User: A proline followed by two aspartates marks a loop near the start of my target, a nitroreductase family deazaflavin-dependent oxidoreductase from the Terrabacteria group. My binder is a nanobody.

Target: MAQIPDDLAAANRKLIGEFRAAGRSLPGRPLLLLTTTGARTGTARTTPMMYVRLDDRLLVIASAAGSPRHPDWYHNLVANPDVTVEVDGEEYRATARPADDRDALFARIEERYPFFTDHQAGVDRRIPVVELIRA

Starting binder: EVQLVESGGGLVQAGESLRLSCAASGSISGAEYVGWYRQPPGKQREGVAAIIIDGMTFYAESVKGRFAISKANAKNTVYLQMNSLRPEDTAVYYCKVILDDREYWGQGTQVTVSS

Co-folded model of the target and the binder:
């Protein structure tokens, strides 16, 4: 049995399991689970990710660690904005909306998490910020 | 195509520290997975530490609290800081990167910890 996950899929399965077993909150980790509908498959896809709260807005950042392409979950929520969020001990339906005020939000996010500056500098795409709005 | 070259290994006494580097020939900023593995003498290769694309880290229980993995995107380099080294940490250490669904391995660097 491997002591660490050997790839992203195994790591995500481990994180999802630990998050749910801990009651959908990990102390000191701003982590949520986002479940989207696969744009090609129509099947549910659950992805663990960090979140940022600014004011009362719940935000996720489609940086994919500075990958040149948007992550699949971003494409999925653009195709179908009805998502499920697991965060802070809750599970609920939400509408995912790419933020129109992305530049202002991203600047504030970079102040708190400077590594996003490196991610943005390394790619030609404009990294989206997505707001998750409780249905 | 990405080539990975590890460096920083060597002979040290128990309790000392080493920092391993894994230099990539191209950008690893989009790597979905980076990790360190080790092969102790006469044993199978085992996972040591990993970072996934969103920055979350994983450590083998035997190294937790002593080793730290990091990735410097600007330098296309993955690091493993190894503190409080023990003789059982003796191994060839390899880095692994998964990028664009392709798996890349370095050639390894020897770490030997004497008692």
């Amino acid at each position: 049995m491997a002591q660490i996950p050997d790839d992203l899929a195994a790591a995500n399965r481990k994180l999802i399991g630990e998050f749910r077993a801990a009651g959908r909150s990990l102390p000191g980790r701003p982590l949520l689970l986002l479940t989207t509908t696969g744009a090609r498959t129509g099947t549910a896809r659950t992805t663990p990710m960090m979140y940022v709260r600014l004011d009362d807005r719940l935000l996720v950042i489609a940086s994919a660690a500075g990958s040149p392409r948007h992550p699949d979950w971003y494409h999925n929520l653009v195709a179908n904005p009805d998502v499920t969020v697991e965060v802070d001990g809750e599970e609920y339906r939400a509408t995912a909306r790419p933020a129109d005020d992305r530049d202002a939000l991203f600047a504030r996010i970079e102040e708190r998490y400077p590594f996003f500056t490196d991610h943005q500098a390394g790619v030609d795409r404009r990294i989206p910020v997505v707001e998750l709005i409780r249905a | 195509e990405v080539q990975l070259v590890e460096s920083g290994g060597g002979l040290v006494q128990a309790g000392e520290s080493l920092r391993l580097s894994c230099a990539a020939s191209g950008s690893i900023s989009g790597a979905e997975y980076v990790g360190w593995y080790r092969q102790p003498p006469g044993k199978q290769r085992e996972g040591v530490a990993a970072i996934i694309i969103d920055g979350m880290t994983f450590y083998a229980e035997s190294v937790k609290g002593r080793f730290a993995i990091s990735k410097a995107n600007a330098k296309n380099t993955v690091y493993l800081q190894m503190n409080s080294l023990r003789p059982e940490d003796t191994a060839v250490y390899y880095c692994k990167v998964i990028l664009d669904d392709r798996e890349y391995w370095g050639q390894g660097t020897q770490v030997t910890v004497s008692s």

Model: That proline is the target's P5, in a site that also takes in helices, strands and other loops. Numbering runs sequentially along each chain, not by an antibody scheme. All structures and binding outcomes here are computed predictions, not measurements.

User: Take binder substitutions F58D and Y59T, in CDR2. F58 rests against target I4, P5, A11, K14 and L15, while Y59 grazes Q3 and I4. Is this variant a weaker or stronger partner?

Model: Apparently neither, by prediction, so the starting design stays. D58 keeps I4 and P5 and forms a salt bridge with K14, while T59 brushes I4. The new charge pair may offset the lost nonpolar contact with A11 and L15.

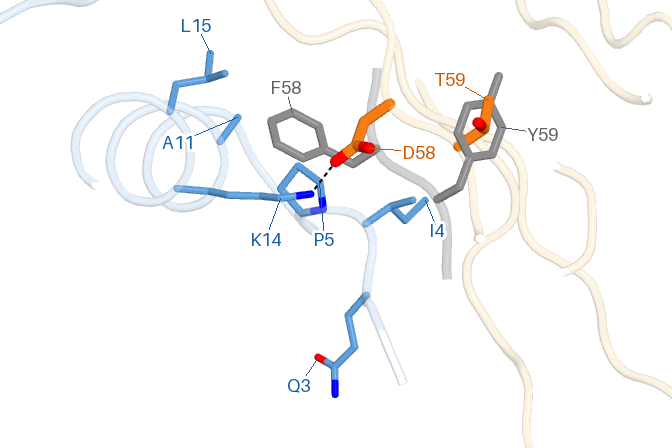
F58D and Y59T near target I4, P5 and K14, with old side chains gray, new ones orange and target residues blue. These views use one predicted model apiece and draw its polar contacts as dashes; the text counts only contacts that most of the models share.

User: Binder Y33, in CDR1, hydrogen-bonds to the backbone of target P5 and lies against P5, D6 and D7. I98, in CDR3, touches D7. Following Y33A and I98K, how does binding compare?

Model: It is predicted to be far worse, with no reliable placement on the target. Alanine has neither the ring nor the hydroxyl, but this pair alone cannot assign blame.

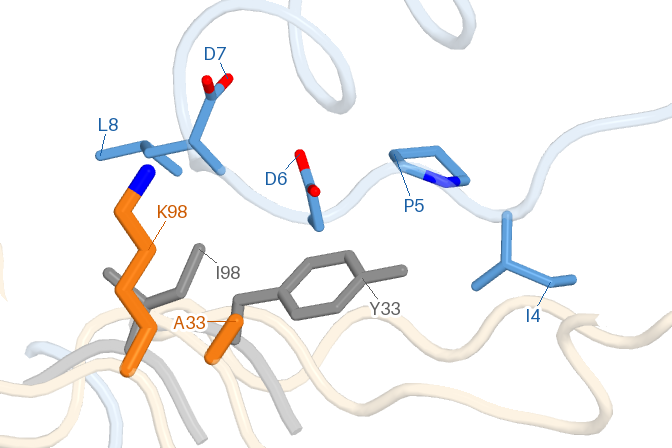
Y33A and I98K beside target P5, D6 and D7.

User: Now I98K comes with M56L, in CDR2, where the methionine contacts target L15, L31 and M49. True or false: this weakens the binder.

Model: False; predicted binding barely shifts, and neither substitution is kept. L56 retains L15 and L31, and K98 still meets D7. Lysine seems tolerable beside that aspartate, which points to Y33A as the earlier problem.

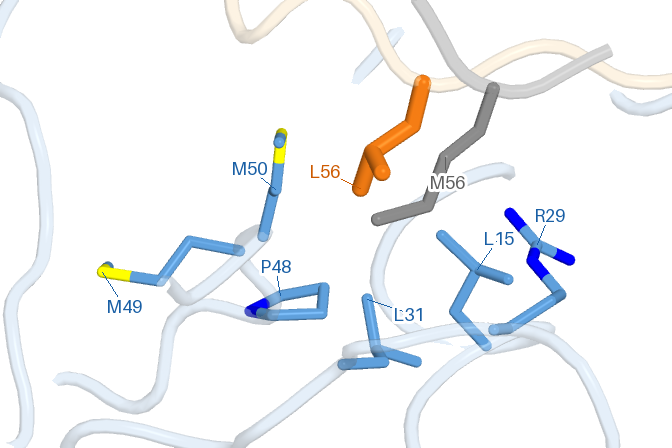
M56L near target L15, L31 and M49.

User: Y33L replaces the tyrosine on the target's P5 loop, and G55F replaces a CDR2 glycine with no steady contact. Determine whether binding rises.

Model: No, it is predicted to fall. The binder shifts, with F55 reaching target L31, M49 and M50, but L33 only skims the loop, and framework Y37 loses its hydrogen bond to target D6. The added nonpolar contact probably cannot repay the loosened grip.

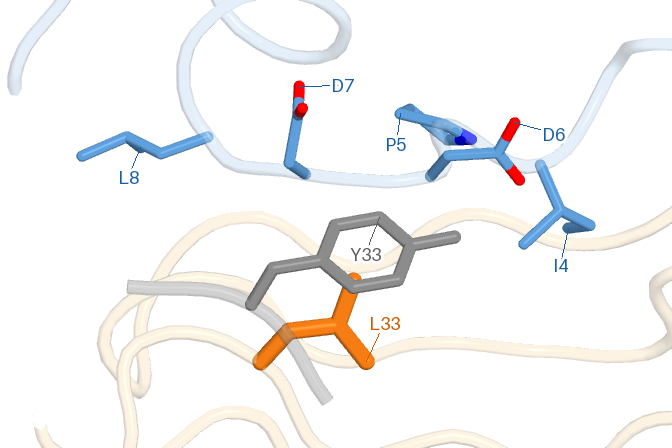
Y33L beside target P5, D6 and D7.

User: Would Y33S with Y59Q hurt binding? They replace the tyrosine bonded to target P5 and the one grazing Q3 and I4.

Model: Yes, they are predicted to hurt badly, leaving no dependable bound arrangement. Serine's hydroxyl probably sits on too short a side chain to stand in for tyrosine's, though Y59Q may contribute.

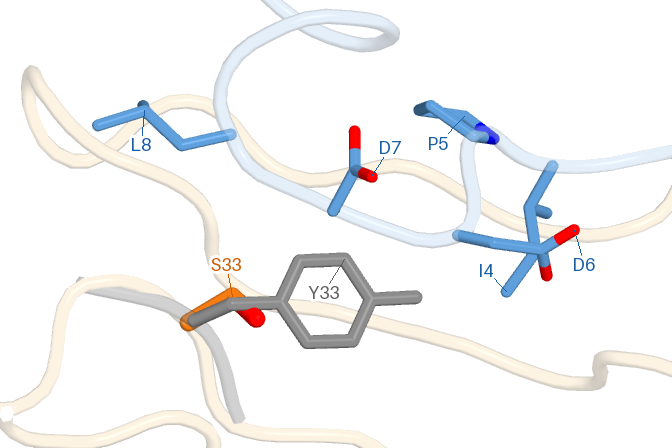
Y33S near target P5, D6 and D7, with the variant laid onto the earlier design's pose.

User: Y33H alone puts a different ring where tyrosine meets target P5, D6 and D7. Is it correct that it outperforms the best design so far?

Model: Incorrect; it is predicted to underperform by a wide margin, and its position is uncertain. Histidine can hydrogen-bond, but likely lacks the reach to do so while covering the loop.

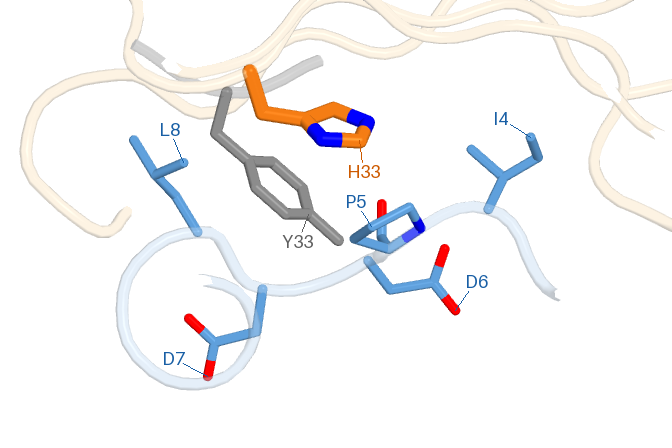
Y33H next to target P5, D6 and D7.

User: Y33K changes that same loop contact, and I53L changes a CDR2 residue touching target L8 and A64. Weaker or stronger?

Model: Much weaker, it appears, with no convincing modelled complex. Lysine might seem suited to D6 and D7, but charge probably cannot replace a rigid ring. The share due to I53L is unknown.

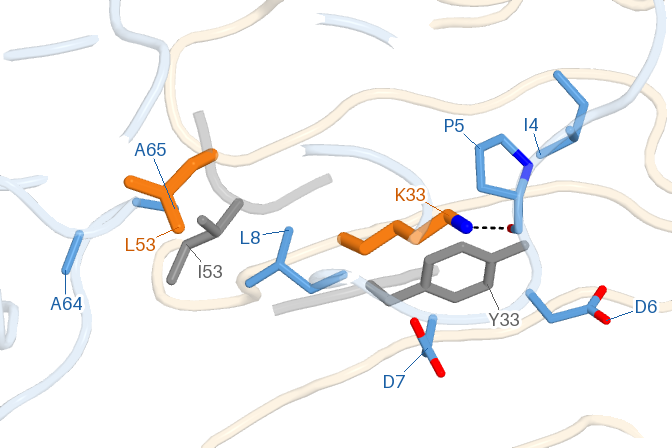
Y33K and I53L near target P5, D6, D7, L8 and A64.

User: Binder G30, in CDR1, just brushes target S67. How does G30I compare?

Model: It is expected to bind worse. I30 makes only glancing contact with S67 and P68, and binder I53 loses target L8. A branched side chain may restrict CDR1 while gaining little.

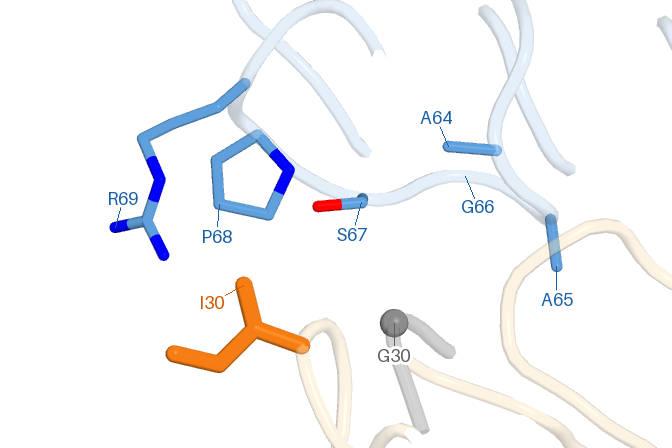
G30I near target S67 and P68.

User: True or false: Y33W, enlarging the ring against target P5, D6 and D7, weakens binding.

Model: True; predicted binding is far weaker, and the binder finds no clear seat. Tryptophan is bulkier and places its hydrogen-bond donor differently, so aromatic character alone seems insufficient.

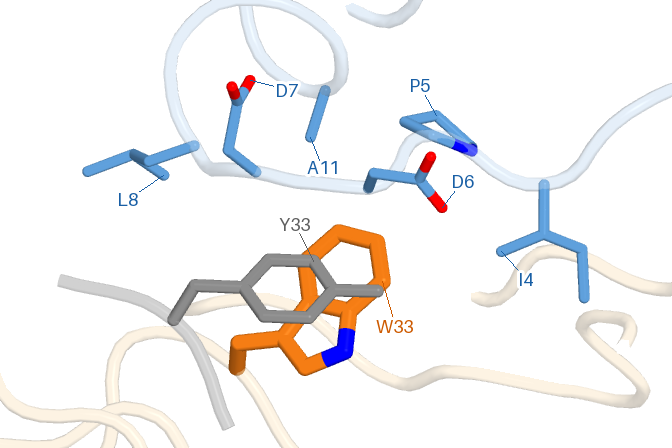
Y33W by target P5, D6 and D7.

User: Binder D54, in CDR2, has only slight contact with target P48. Determine whether binding rises after D54V.

Model: Yes, it rises in the prediction, making this the best design so far. V54 nestles among target A64, A65, F115, F116 and H119, and binder G30 gains a backbone hydrogen bond with A65, although Y37 loses its bond to D6. Valine likely suits this mostly nonpolar surface, where burying a charge would be costly.

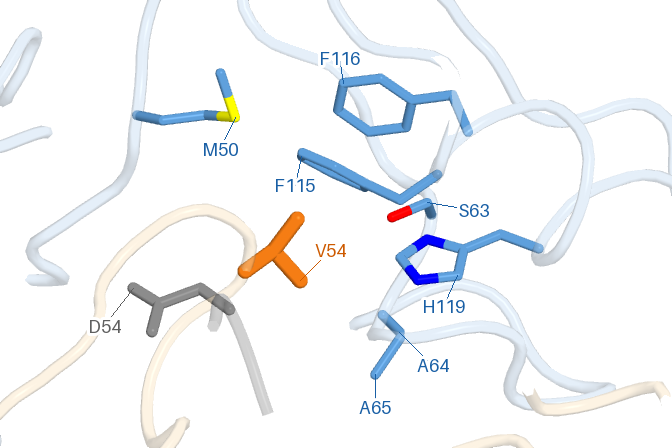
D54V among target A64, A65, F115, F116 and H119.

User: With V54 in place, binder M56 contacts target R29, P30, L31 and M50, and D100, in CDR3, has no steady partner. Would M56F with D100G hurt?

Model: Yes, the pair is predicted to hurt and is dropped. The binder moves, putting F56 against target L15, E18, L26 and R29, with G100 skimming A64 and A65. Binder G30 and V54 both lose A65. The stiff ring may force that move, but neither substitution is isolated.

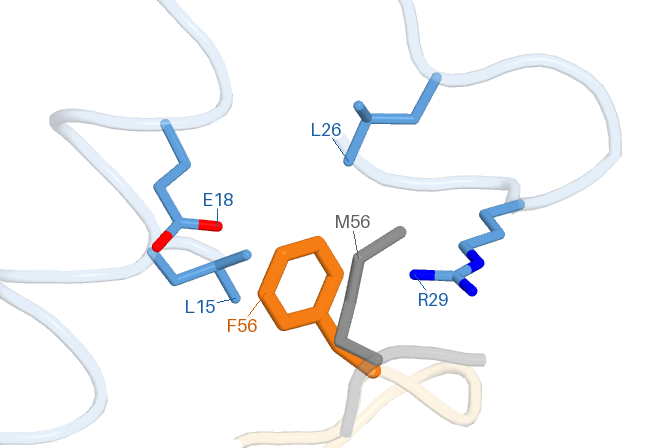
M56F near target L15, E18, L26 and R29, with the old binder laid onto the new pose.

User: Here binder Y33 still bonds to the backbone of target P5 and touches D6 and D7. Is it correct that Y33L alone outperforms the best design so far?

Model: Incorrect; it is predicted to fall far short, without a trustworthy binding position. Leucine offers nonpolar bulk but no side-chain hydrogen bond, which this spot appears to need.

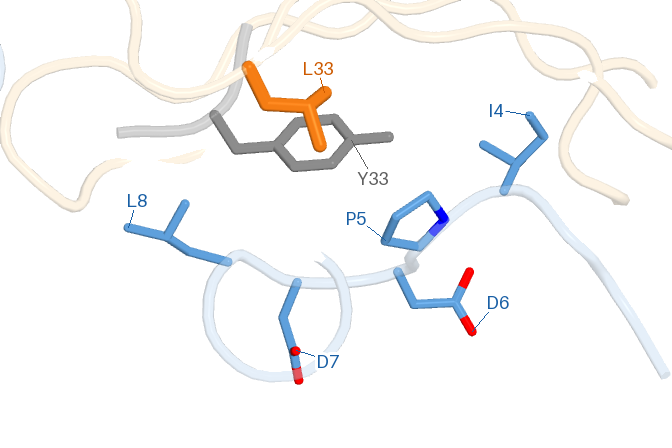
Y33L alongside target P5, D6 and D7.

User: V54G removes the side chain set among target A64, A65, F115, F116 and H119, and F58Y alters a ring now touching only P5. Weaker or stronger?

Model: Far weaker, the prediction says, and the complex is poorly defined. Losing valine's nonpolar contacts is a plausible cause, though the pair leaves F58Y's role open.

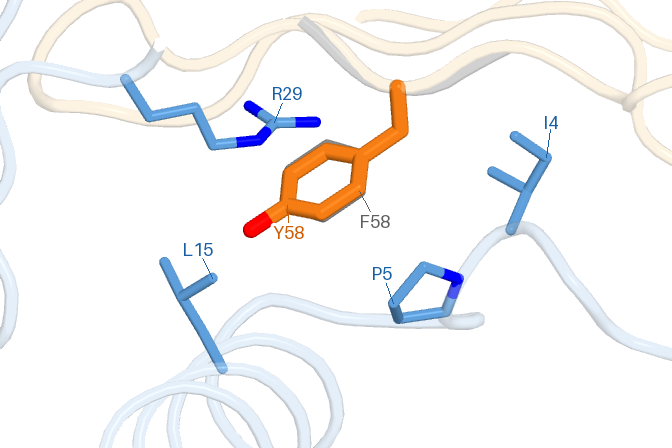
F58Y near target I4 and P5, with the variant laid onto the earlier design's pose.

User: Binder G55 grazes target M50 and F115, and F58 leans on P5. Following G55Q and F58L, how does binding compare?

Model: It is predicted to be much worse, with no settled placement. Glutamine may crowd the CDR2 turn, or leucine may cover P5 less well; the two cannot be separated.

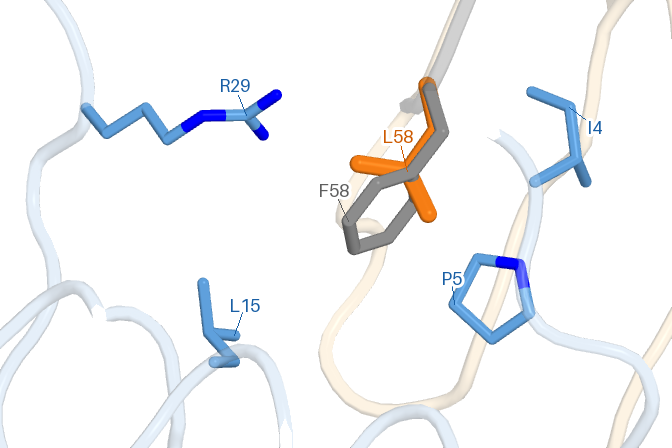
F58L near target I4 and P5, with the variant laid onto the earlier design's pose.

User: Y33L, at the P5 loop, now joins I52S, in CDR2, where isoleucine contacts target P5, L8 and A11. True or false: binding weakens.

Model: True, it is expected to weaken greatly, and no credible complex emerges. Y33L does that by itself, so this says little about I52S.

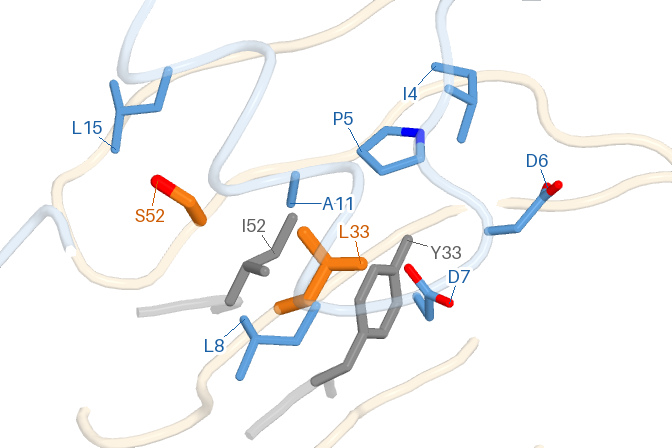
Y33L and I52S near target P5, D6, D7, L8 and A11.

User: F58Y, at the ring on target P5, now joins D100G, at the aspartate with no steady partner. Determine whether binding rises.

Model: Yes, it is predicted to rise, and both are carried forward. The binder repositions: Y58 lies against target I4, P5, K14 and E18 and hydrogen-bonds to E18, while G100 lightly meets L8, A64, A65 and S67. Binder S27 gains a hydrogen bond to target D118, and Y37 regains D6.

The hydroxyl plausibly suits E18, and glycine may ease the approach of CDR3. Each also appears in a losing variant, so neither earns sole credit.

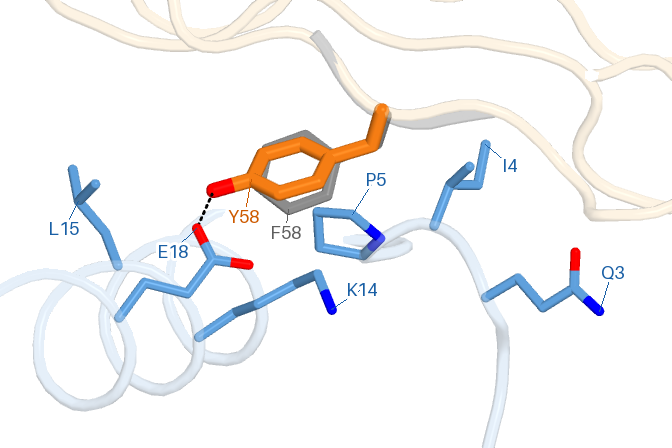
F58Y near target I4, P5, K14 and E18, with the old binder laid onto the new pose.

User: In this arrangement, binder V54 makes a backbone hydrogen bond to target R29 and contacts R29, P30, L31 and M50. Would V54P hurt?

Model: Yes, severely, according to the prediction. The binder shifts, P54 meets target L15 and M49 instead, and the R29 bond and S27's bond to D118 disappear. Proline lacks a backbone NH and constrains the turn, either of which could explain it.

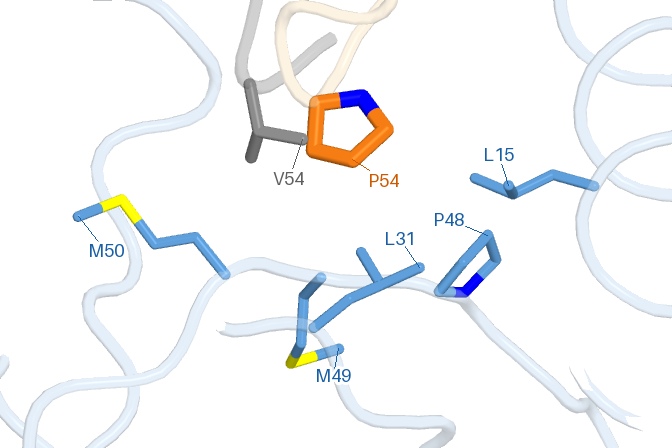
V54P near target L15, L31, M49 and M50, with the old binder laid onto the new pose.

User: Binder Y59 only grazes target Q3 and I4. Is it correct that Y59L outperforms the best design so far?

Model: Incorrect; predicted binding is far poorer. L59 grazes the same residues, so the contacts do not explain the drop.

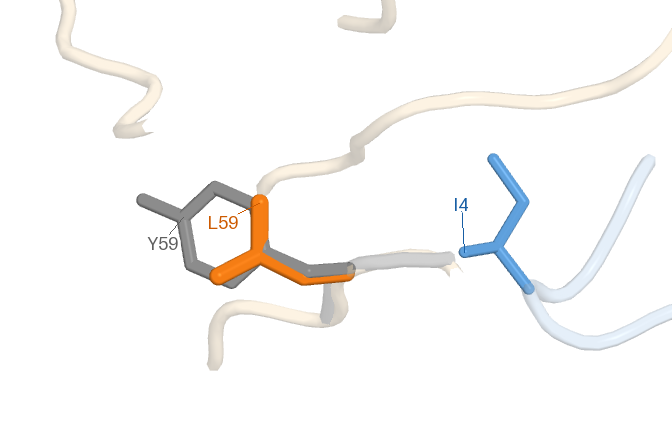
Y59L near target I4.

User: Which design is best overall, and what does this target want?

Model: The best carries D54V, F58Y and D100G. It is predicted to bind far better than the start, with a confidently modelled interface.

Final binder: EVQLVESGGGLVQAGESLRLSCAASGSISGAEYVGWYRQPPGKQREGVAAIIIVGMTYYAESVKGRFAISKANAKNTVYLQMNSLRPEDTAVYYCKVILGDREYWGQGTQVTVSS

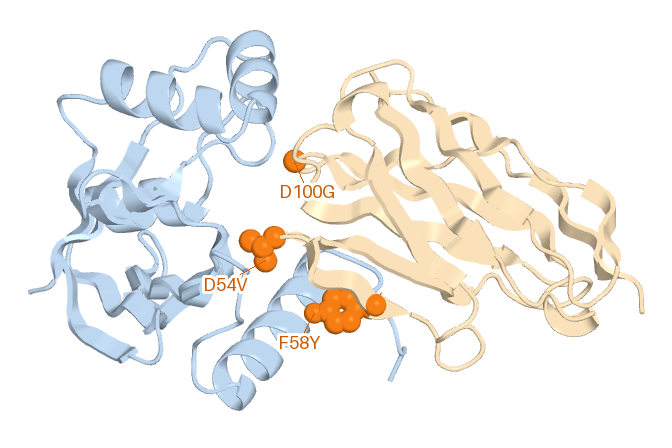
The whole final complex, with the target pale blue, the binder pale orange and side chains that differ from the start as orange spheres.

Above all, the predictions favor tyrosine at binder position 33, covering target P5 and D6 and bonding to the P5 backbone. Binder Y37 and K96 add hydrogen bonds to D6. In CDR2, they favor nonpolar side chains: I52, I53 and M56 around target L15, and valine at 54 against P30, L31 and M50, with the backbones of V54 and G55 bonding to R29. Tyrosine at 58, reaching target E18, is favored together with glycine at 100.

Lysine at 98 and leucine at 56 appear tolerated together in the starting design. The predictions argue against any tested replacement of Y33, proline at 54, isoleucine at 30 and leucine at 59. Glycine at 54 and larger residues at 55 also look unfavorable, though they appear only alongside other substitutions.